Nanobody recognition of a Copia-like N-terminal domain

The target is a retrotransposon Copia-like N-terminal domain-containing protein from Triticinae: MSSSSSTVQASLGQVAEKLTRTNYVLWRAQVTPQLRGAGFFGYVDGTMPEPVKFLTTKDKDGKEEKTPNPLHPIWFREGQQVLGYLLNTLTKEVLVQVTSIA

The starting binder is a nanobody: QVQLQESGGGLVQTGGSLRLSCKASGRTSGIIYIAWSRQAPGKQREFVASIRRIGGITYYSGSVKGRFTVSRDNAKETVYLQMNDLKPEDSAVYYCAALVVRYLGGKYYNPEYWGRGTQVTVSS

In silico complex, binder last:
């Protein structure tokens, strides 16, 4: 099941300065309003937690069954696109540091 | 605390159009997005389309992209699914769902609320 993936990138703008070792406050001041205005900040501050992976539904006989939650992959893909946006706002210097920790 | 009611389903010929509505009521603050899913007999429920409350960003499954359009009317708390160029494989029960953020007990939760569904049948 595919969905349009480019919409997150289209909704977020570039930062004036990429994140360096010395400009975090200014970088955060640029990034935070864009994420909030587009409705994605919950991925950063924890107010968009992972939805359940499976729903409990009833089949035609009334019995409970667990089926994949069709909204979970949308959450995952959107979160990955927000992460990709944030990584693209880093200088190479900072990006190397962040990815060596992961 | 969120109730969803779908309407607009019915019988339509191949190539025809239908417009589904999903009206939200109750505590609708905190809705992140409204999504349409569908389930045909013997198949798992699958994602169709969604629209975010903030920013209006839309997502579509590949099988409906270009034929279906999701939109919203926030004053009426209603999300629409315009379905054009309908095909027999679009026949299913269509459900709307709301992904909501709630704060309870010092933690955030994303409960999901589902409607009862509306039948769409596309005949040859």
């Amino acid at each position: 099941m595919s969905s349009s993936s480019s919409t997150v990138q289209a909704s977020l703008g570039q930062v004036a300065e990429k994140l360096t070792r010395t400009n975090y406050v200014l970088w955060r001041a640029q990034v935070t309003p864009q994420l909030r205005g587009a409705g994605f900040f919950g991925y950063v501050d924890g107010t968009m937690p992972e939805p359940v992976k499976f729903l409990t539904t009833k089949d035609k006989d009334g019995k409970e069954e667990k089926t994949p939650n069709p909204l979970h992959p949308i959450w995952f893909r959107e979160g990955q696109q927000v992460l990709g946006y944030l990584l693209n706002t880093l200088t190479k210097e900072v990006l190397v540091q962040v990815t060596s920790i992961a | 605390q969120v109730q969803l009611q779908e309407s607009g389903g019915g019988l339509v010929q191949t190539g025809g159009s239908l417009r589904l509505s999903c009206k939200a009521s109750g505590r609708t603050s905190g809705i992140i997005y409204i999504a349409w899913s569908r389930q045909a007999p013997g198949k798992q429920r699958e994602f169709v389309a969604s629209i975010r409350r903030i920013g209006g960003i839309t997502y579509y499954s590949g099988s409906v992209k270009g034929r279906f359009t999701v939109s919203r009317d926030n004053a009426k708390e209603t999300v629409y699914l315009q379905m054009n160029d309908l095909k027999p494989e679009d026949s299913a029960v269509y459900y709307c769902a709301a992904l909501v953020v709630r704060y309870l007990g010092g933690k955030y939760y994303n409960p999901e609320y589902w409607g009862r569904g509306t039948q769409v049948t596309v005949s040859s």

The site combines a target loop, G46 to P49, with helical residues F40, L71, I74 and E78 and strand residues L55 and P68. At the start, the binder's CDR3 lies along that loop, CDR2 meets G39, F40 and E78, and framework residues cover L55, P68 and I74. Numbering is sequential along each chain and follows no antibody scheme. All structures and binding outcomes here are computed, not measured. Each variant is built on, and compared with, the best design so far, the incumbent.

1. R52Y in CDR2 and N110I in CDR3 together have a negative predicted effect. R52 forms a salt bridge with target E78, lies against F40 and hydrogen-bonds to the G39 backbone, while N110 bonds to the target's P49 backbone. The variant has no reliable pose. Losing the charge pair is a plausible cause, though neither substitution is isolated.

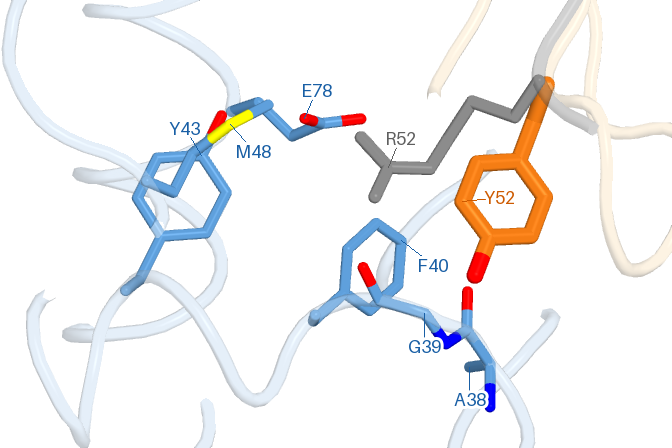
R52Y near target G39, F40 and E78, with the variant laid onto the earlier pose; the old side chain is gray, the new one orange and the target blue. Only one of the repeated predictions is pictured each time, with dashes for its possible hydrogen bonds; only those that persist from model to model count as bonds in the text.

2. For T58D with Y59E, both in CDR2, the predicted effect is negative. T58 only grazes target T7, but Y59 rests on target E78 and hydrogen-bonds to it. The new arrangement is uncertain; carboxylates placed near E78 would probably be repelled.

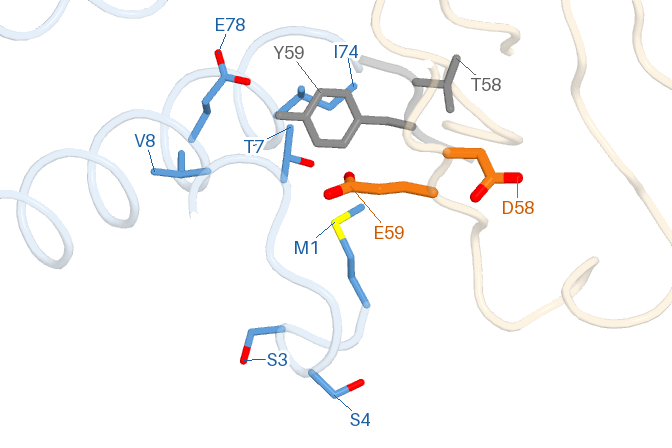
Y59E and T58D with target T7, I74 and E78.

3. T58I alone leaves the prediction essentially unchanged, and the incumbent stays. Threonine brushes target T7, and isoleucine brushes S3, S4 and S5. A side chain so lightly engaged probably gains little from being more hydrophobic.

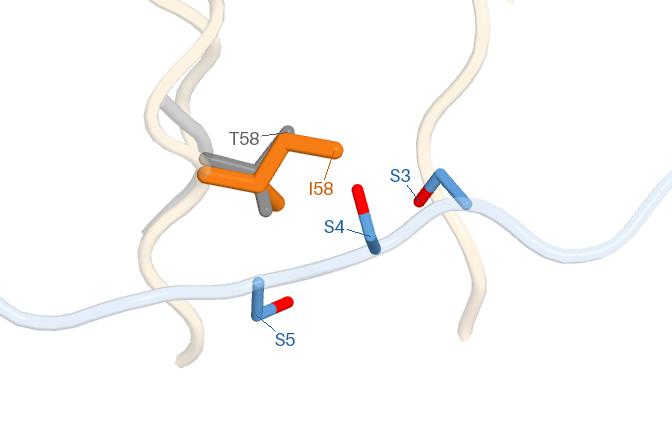
T58I with target S3, S4 and S5.

4. N110A, in CDR3, has a positive predicted effect and gives a new incumbent. The hydrogen bond to the target's P49 backbone disappears, but alanine sits against both P49 and P51, and binder V101 now reaches P49. Close nonpolar contact with the proline rings appears to outweigh the lost bond in this setting.

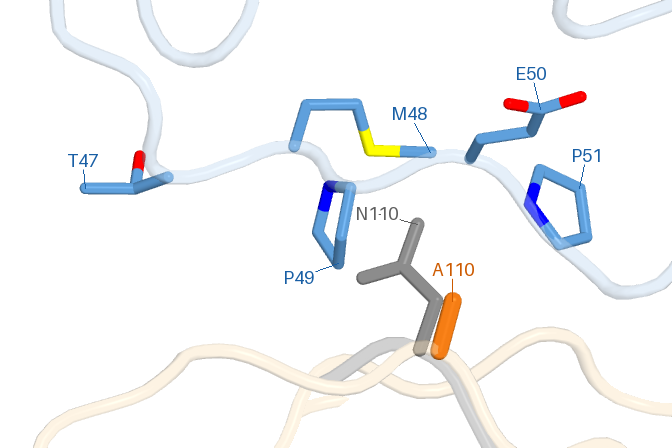
N110A with target M48, P49 and P51.

5. With Y33I in CDR1, the predicted effect is neutral, so the substitution is not kept. In the incumbent, tyrosine covers target L71 and I74 and bonds to the L71 backbone; isoleucine merely skims I74 and E78. The ring's contacts thus seem dispensable.

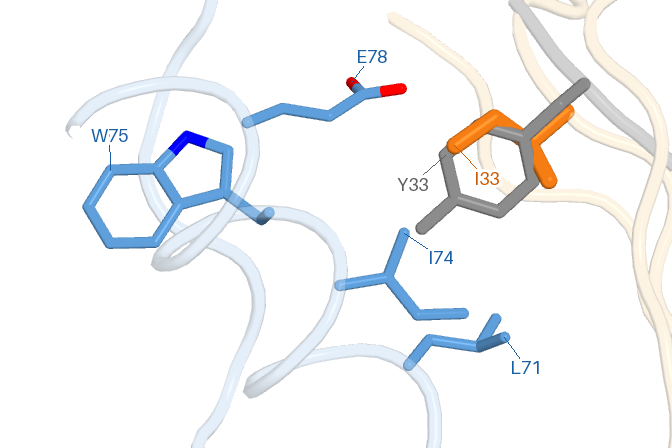
Y33I with target L71, I74 and E78.

6. The predicted effect of I32L, also in CDR1, is negative. I32 nestles against target M48, whereas the leucine variant cannot be placed with confidence. The two residues are isomers, so shape, perhaps isoleucine's branch close to the backbone, may matter more than hydrophobicity.

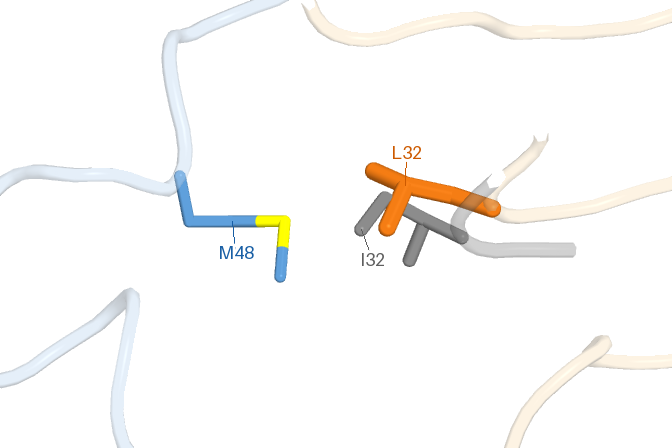
I32L with target M48.

7. Combining I54Y and T58N in CDR2 with Y108S in CDR3 gives a negative predicted effect. I54 lies on target G39, Y108 covers T47 and P49, and T58 has no lasting contact. No dependable pose emerges. Crowding at the glycine or loss of cover on the loop could each be responsible.

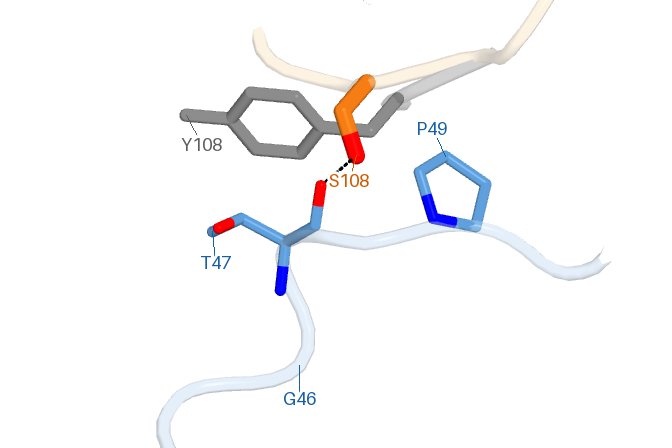
Y108S with target G46, T47 and P49.

8. Y59H in CDR2 and E112K in CDR3 produce a strongly negative predicted effect. Y59 touches target I74 and bonds to E78, while E112 bonds to target N69. The variant's placement is unresolved. Histidine is shorter than tyrosine and lysine cannot accept a hydrogen bond, so both polar links are plausibly at risk.

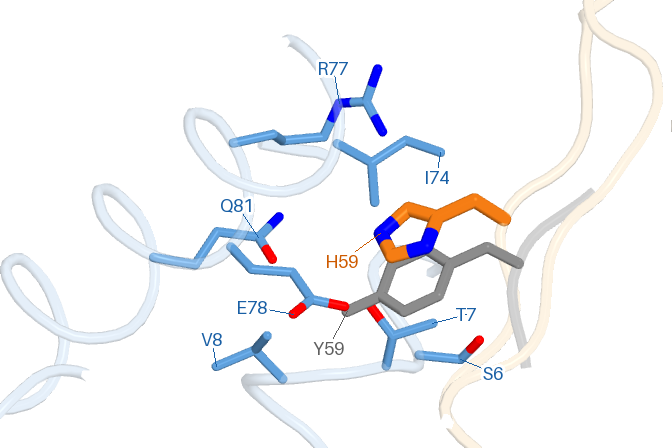
Y59H with target I74, R77 and E78.

9. Y33T in CDR1 is paired with V101R in CDR3. The predicted effect is strongly positive, and both pass into the new incumbent. R101 keeps valine's contact with target P49 and adds a hydrogen bond to the T47 backbone. T33 gives up tyrosine's contacts with target L71 and I74. Binder A35 now meets L71, I32 reaches P49, and F47 replaces W114 on target P70. The new bond and a closer fit without the ring may both contribute.

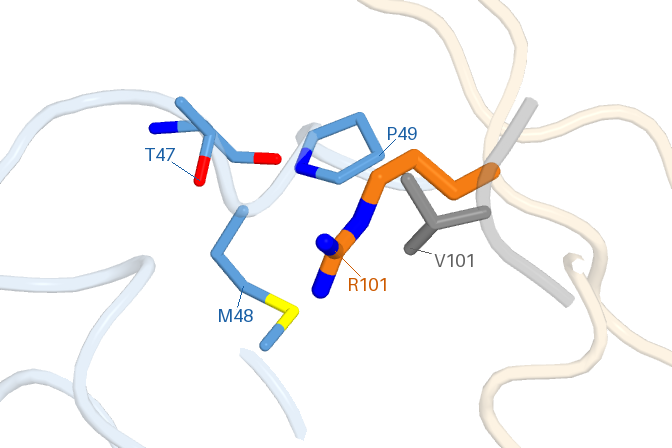
V101R with target T47, M48 and P49.

10. For I57V and Y59E in CDR2 with R101I in CDR3, the predicted effect is strongly negative. I57 contacts target T7 and F40, Y59 holds I74 and E78, and R101 bonds to the T47 backbone. The model settles on no convincing complex. An acid near E78 is again suspect, but so are the shorter valine and the loss of arginine's hydrogen-bond donors.

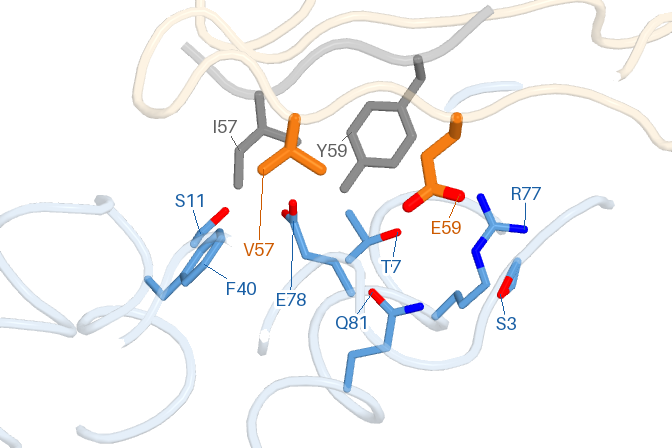
Y59E and I57V with target T7, F40 and E78.

11. T58R in CDR2, with R102L and the reversion A110N in CDR3, yields a positive predicted effect; all three are carried forward. Where R102 had no stable contact, L102 lies on target T47 and P49 and forms a backbone-to-backbone hydrogen bond with T47. Neither R58 nor N110 engages the target steadily, so alanine's contact with P49 is gone. Binder R45 gains target L55 and P70, and F47 moves from P70 to L71, while Y59 leaves I74 and Y60 loses a backbone bond to S2. Leucine is the likeliest contributor, though it is not tested alone.

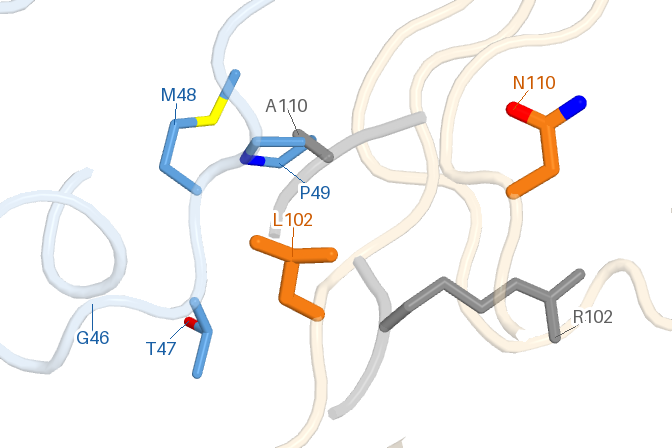
R102L and A110N with target T47, M48 and P49, the old binder laid onto the new pose.

12. R58T in CDR2 and P111I in CDR3 have a sharply negative predicted effect. R58 has no regular partner, whereas P111 rests on target P49. With no trustworthy pose to inspect, suspicion falls mainly on the proline, whose ring may also hold CDR3 in shape.

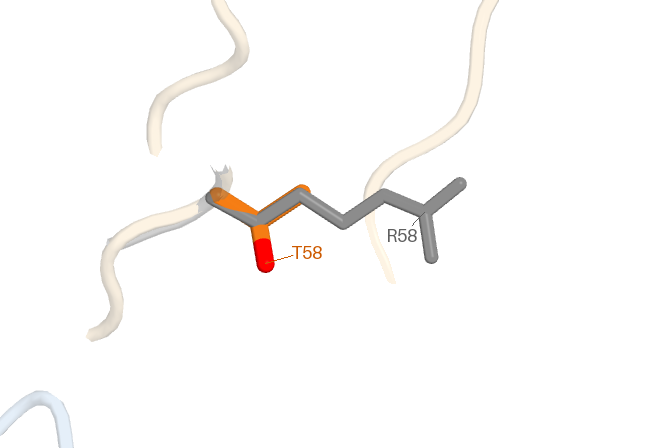
R58T, with the variant laid onto the earlier pose and no target residue close enough to draw.

13. E112D shortens a CDR3 side chain by one methylene, and the predicted effect is strongly negative. E112 lies against target P51 and hydrogen-bonds to N69 and the V52 backbone; the aspartate variant finds no well-defined position. Since the charge is unchanged, reach is probably what counts.

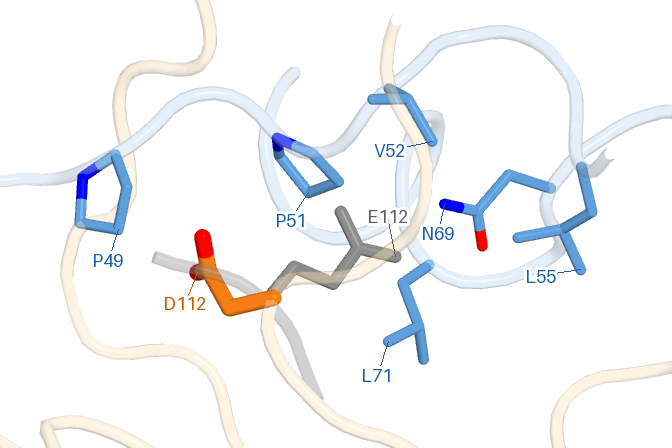
E112D with target P51, V52 and N69, the variant laid onto the earlier pose.

14. When L102N and L104S are introduced in CDR3, the predicted effect is heavily negative. Both leucines cover target T47, and L102 also touches P49 and makes the backbone bond. Neither polar replacement maintains contact, and binder I57 reaching target S11 does not compensate. Nonpolar side chains seem to help hold this stretch against the target loop.

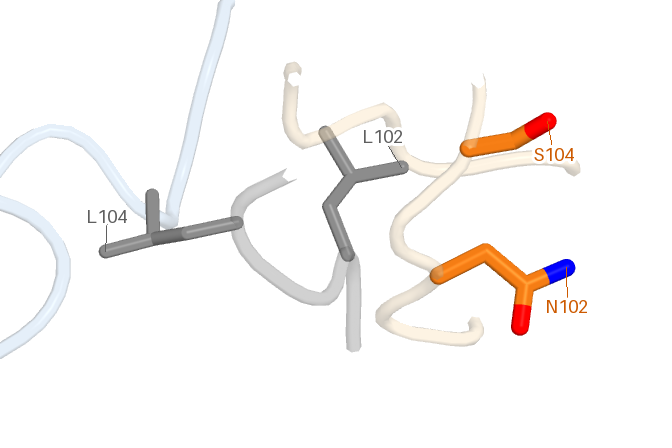
L102N and L104S, with the old binder laid onto the new pose and no target residue close enough to draw.

15. P111E, in CDR3, carries a negative predicted effect. Glutamate abandons proline's contact with target P49. Binder L102 also loses its hold on T47, backbone bond included, and I32 leaves M48. New contacts, binder N110 with P49 and R52 with M48, do not make up for this. These wider losses suggest that proline organizes its neighbors.

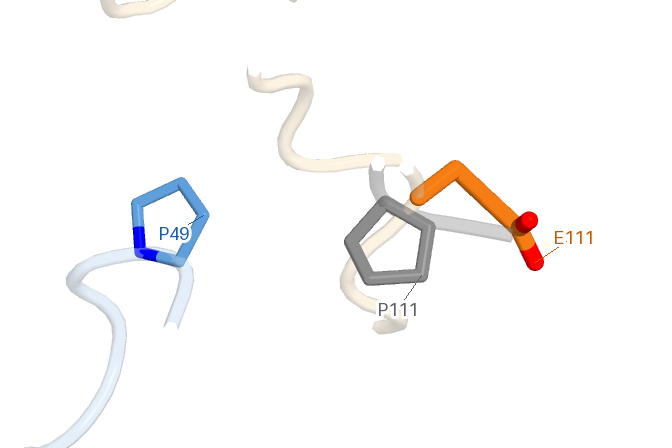
P111E with target P49.

16. R58E in CDR2, with R101S and E112D in CDR3, has a strongly negative predicted effect. Position 58 stays out of contact. S101 bonds to the target's T47 backbone, where R101 had rested against that residue. D112 keeps the bond to target N69 but loses P51 and V52, and binder N110 displaces P111 on P49, bonding to its backbone. The shortened reach at 112 fits variant 13, although the other substitutions may add to the loss.

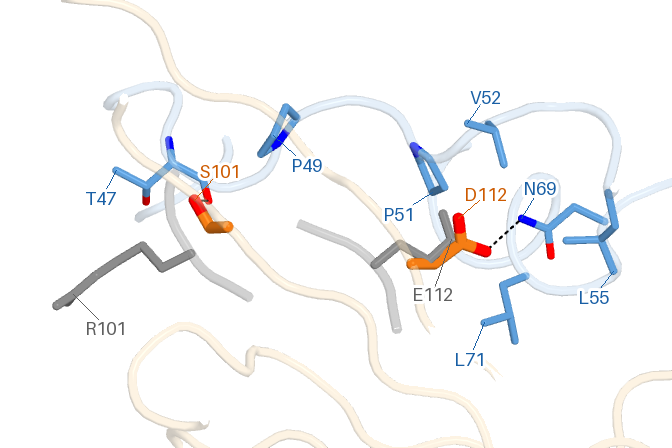
E112D and R101S with target T47, P51, V52 and N69.

The best design overall is variant 11, which differs from the start by Y33T, T58R, V101R and R102L: QVQLQESGGGLVQTGGSLRLSCKASGRTSGIITIAWSRQAPGKQREFVASIRRIGGIRYYSGSVKGRFTVSRDNAKETVYLQMNDLKPEDSAVYYCAALVRLYLGGKYYNPEYWGRGTQVTVSS

Its predicted binding is far better than that of the start, although the modelled interface is only moderately certain.

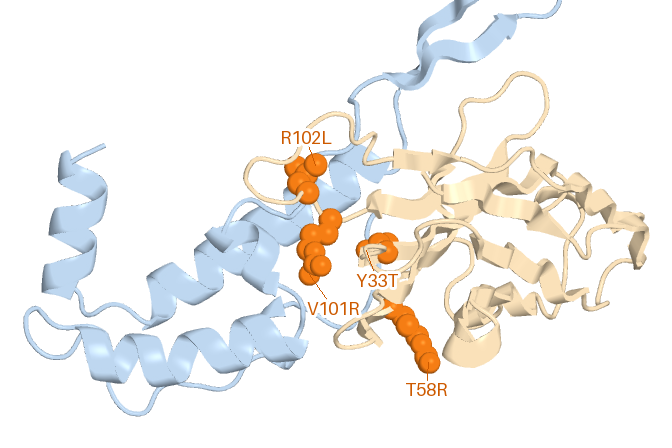
The final complex, with the target pale blue, the binder pale orange and side chains that differ from the start shown as orange spheres.

The predictions favor a binder that covers the target's T47 to P51 stretch with well-fitted nonpolar side chains: isoleucine at 32, leucines at 102 and 104, and proline at 111. R101 belongs to the best combination, though its own share is unknown. Position 112 favors glutamate, long enough to reach both target N69 and the V52 backbone. At target E78, the favored designs keep binder R52 for the salt bridge and Y59 as a hydrogen-bond donor, on evidence from combined substitutions only. Framework R45, F47 and W114 cover the hydrophobic target patch of L55, P70, L71 and I74, and are never varied. Positions 33, 58 and 110 appear more permissive. The predictions argue against an acid facing E78, leucine at 32, polar replacements for the CDR3 leucines, loss of P111, and a shorter side chain at 112.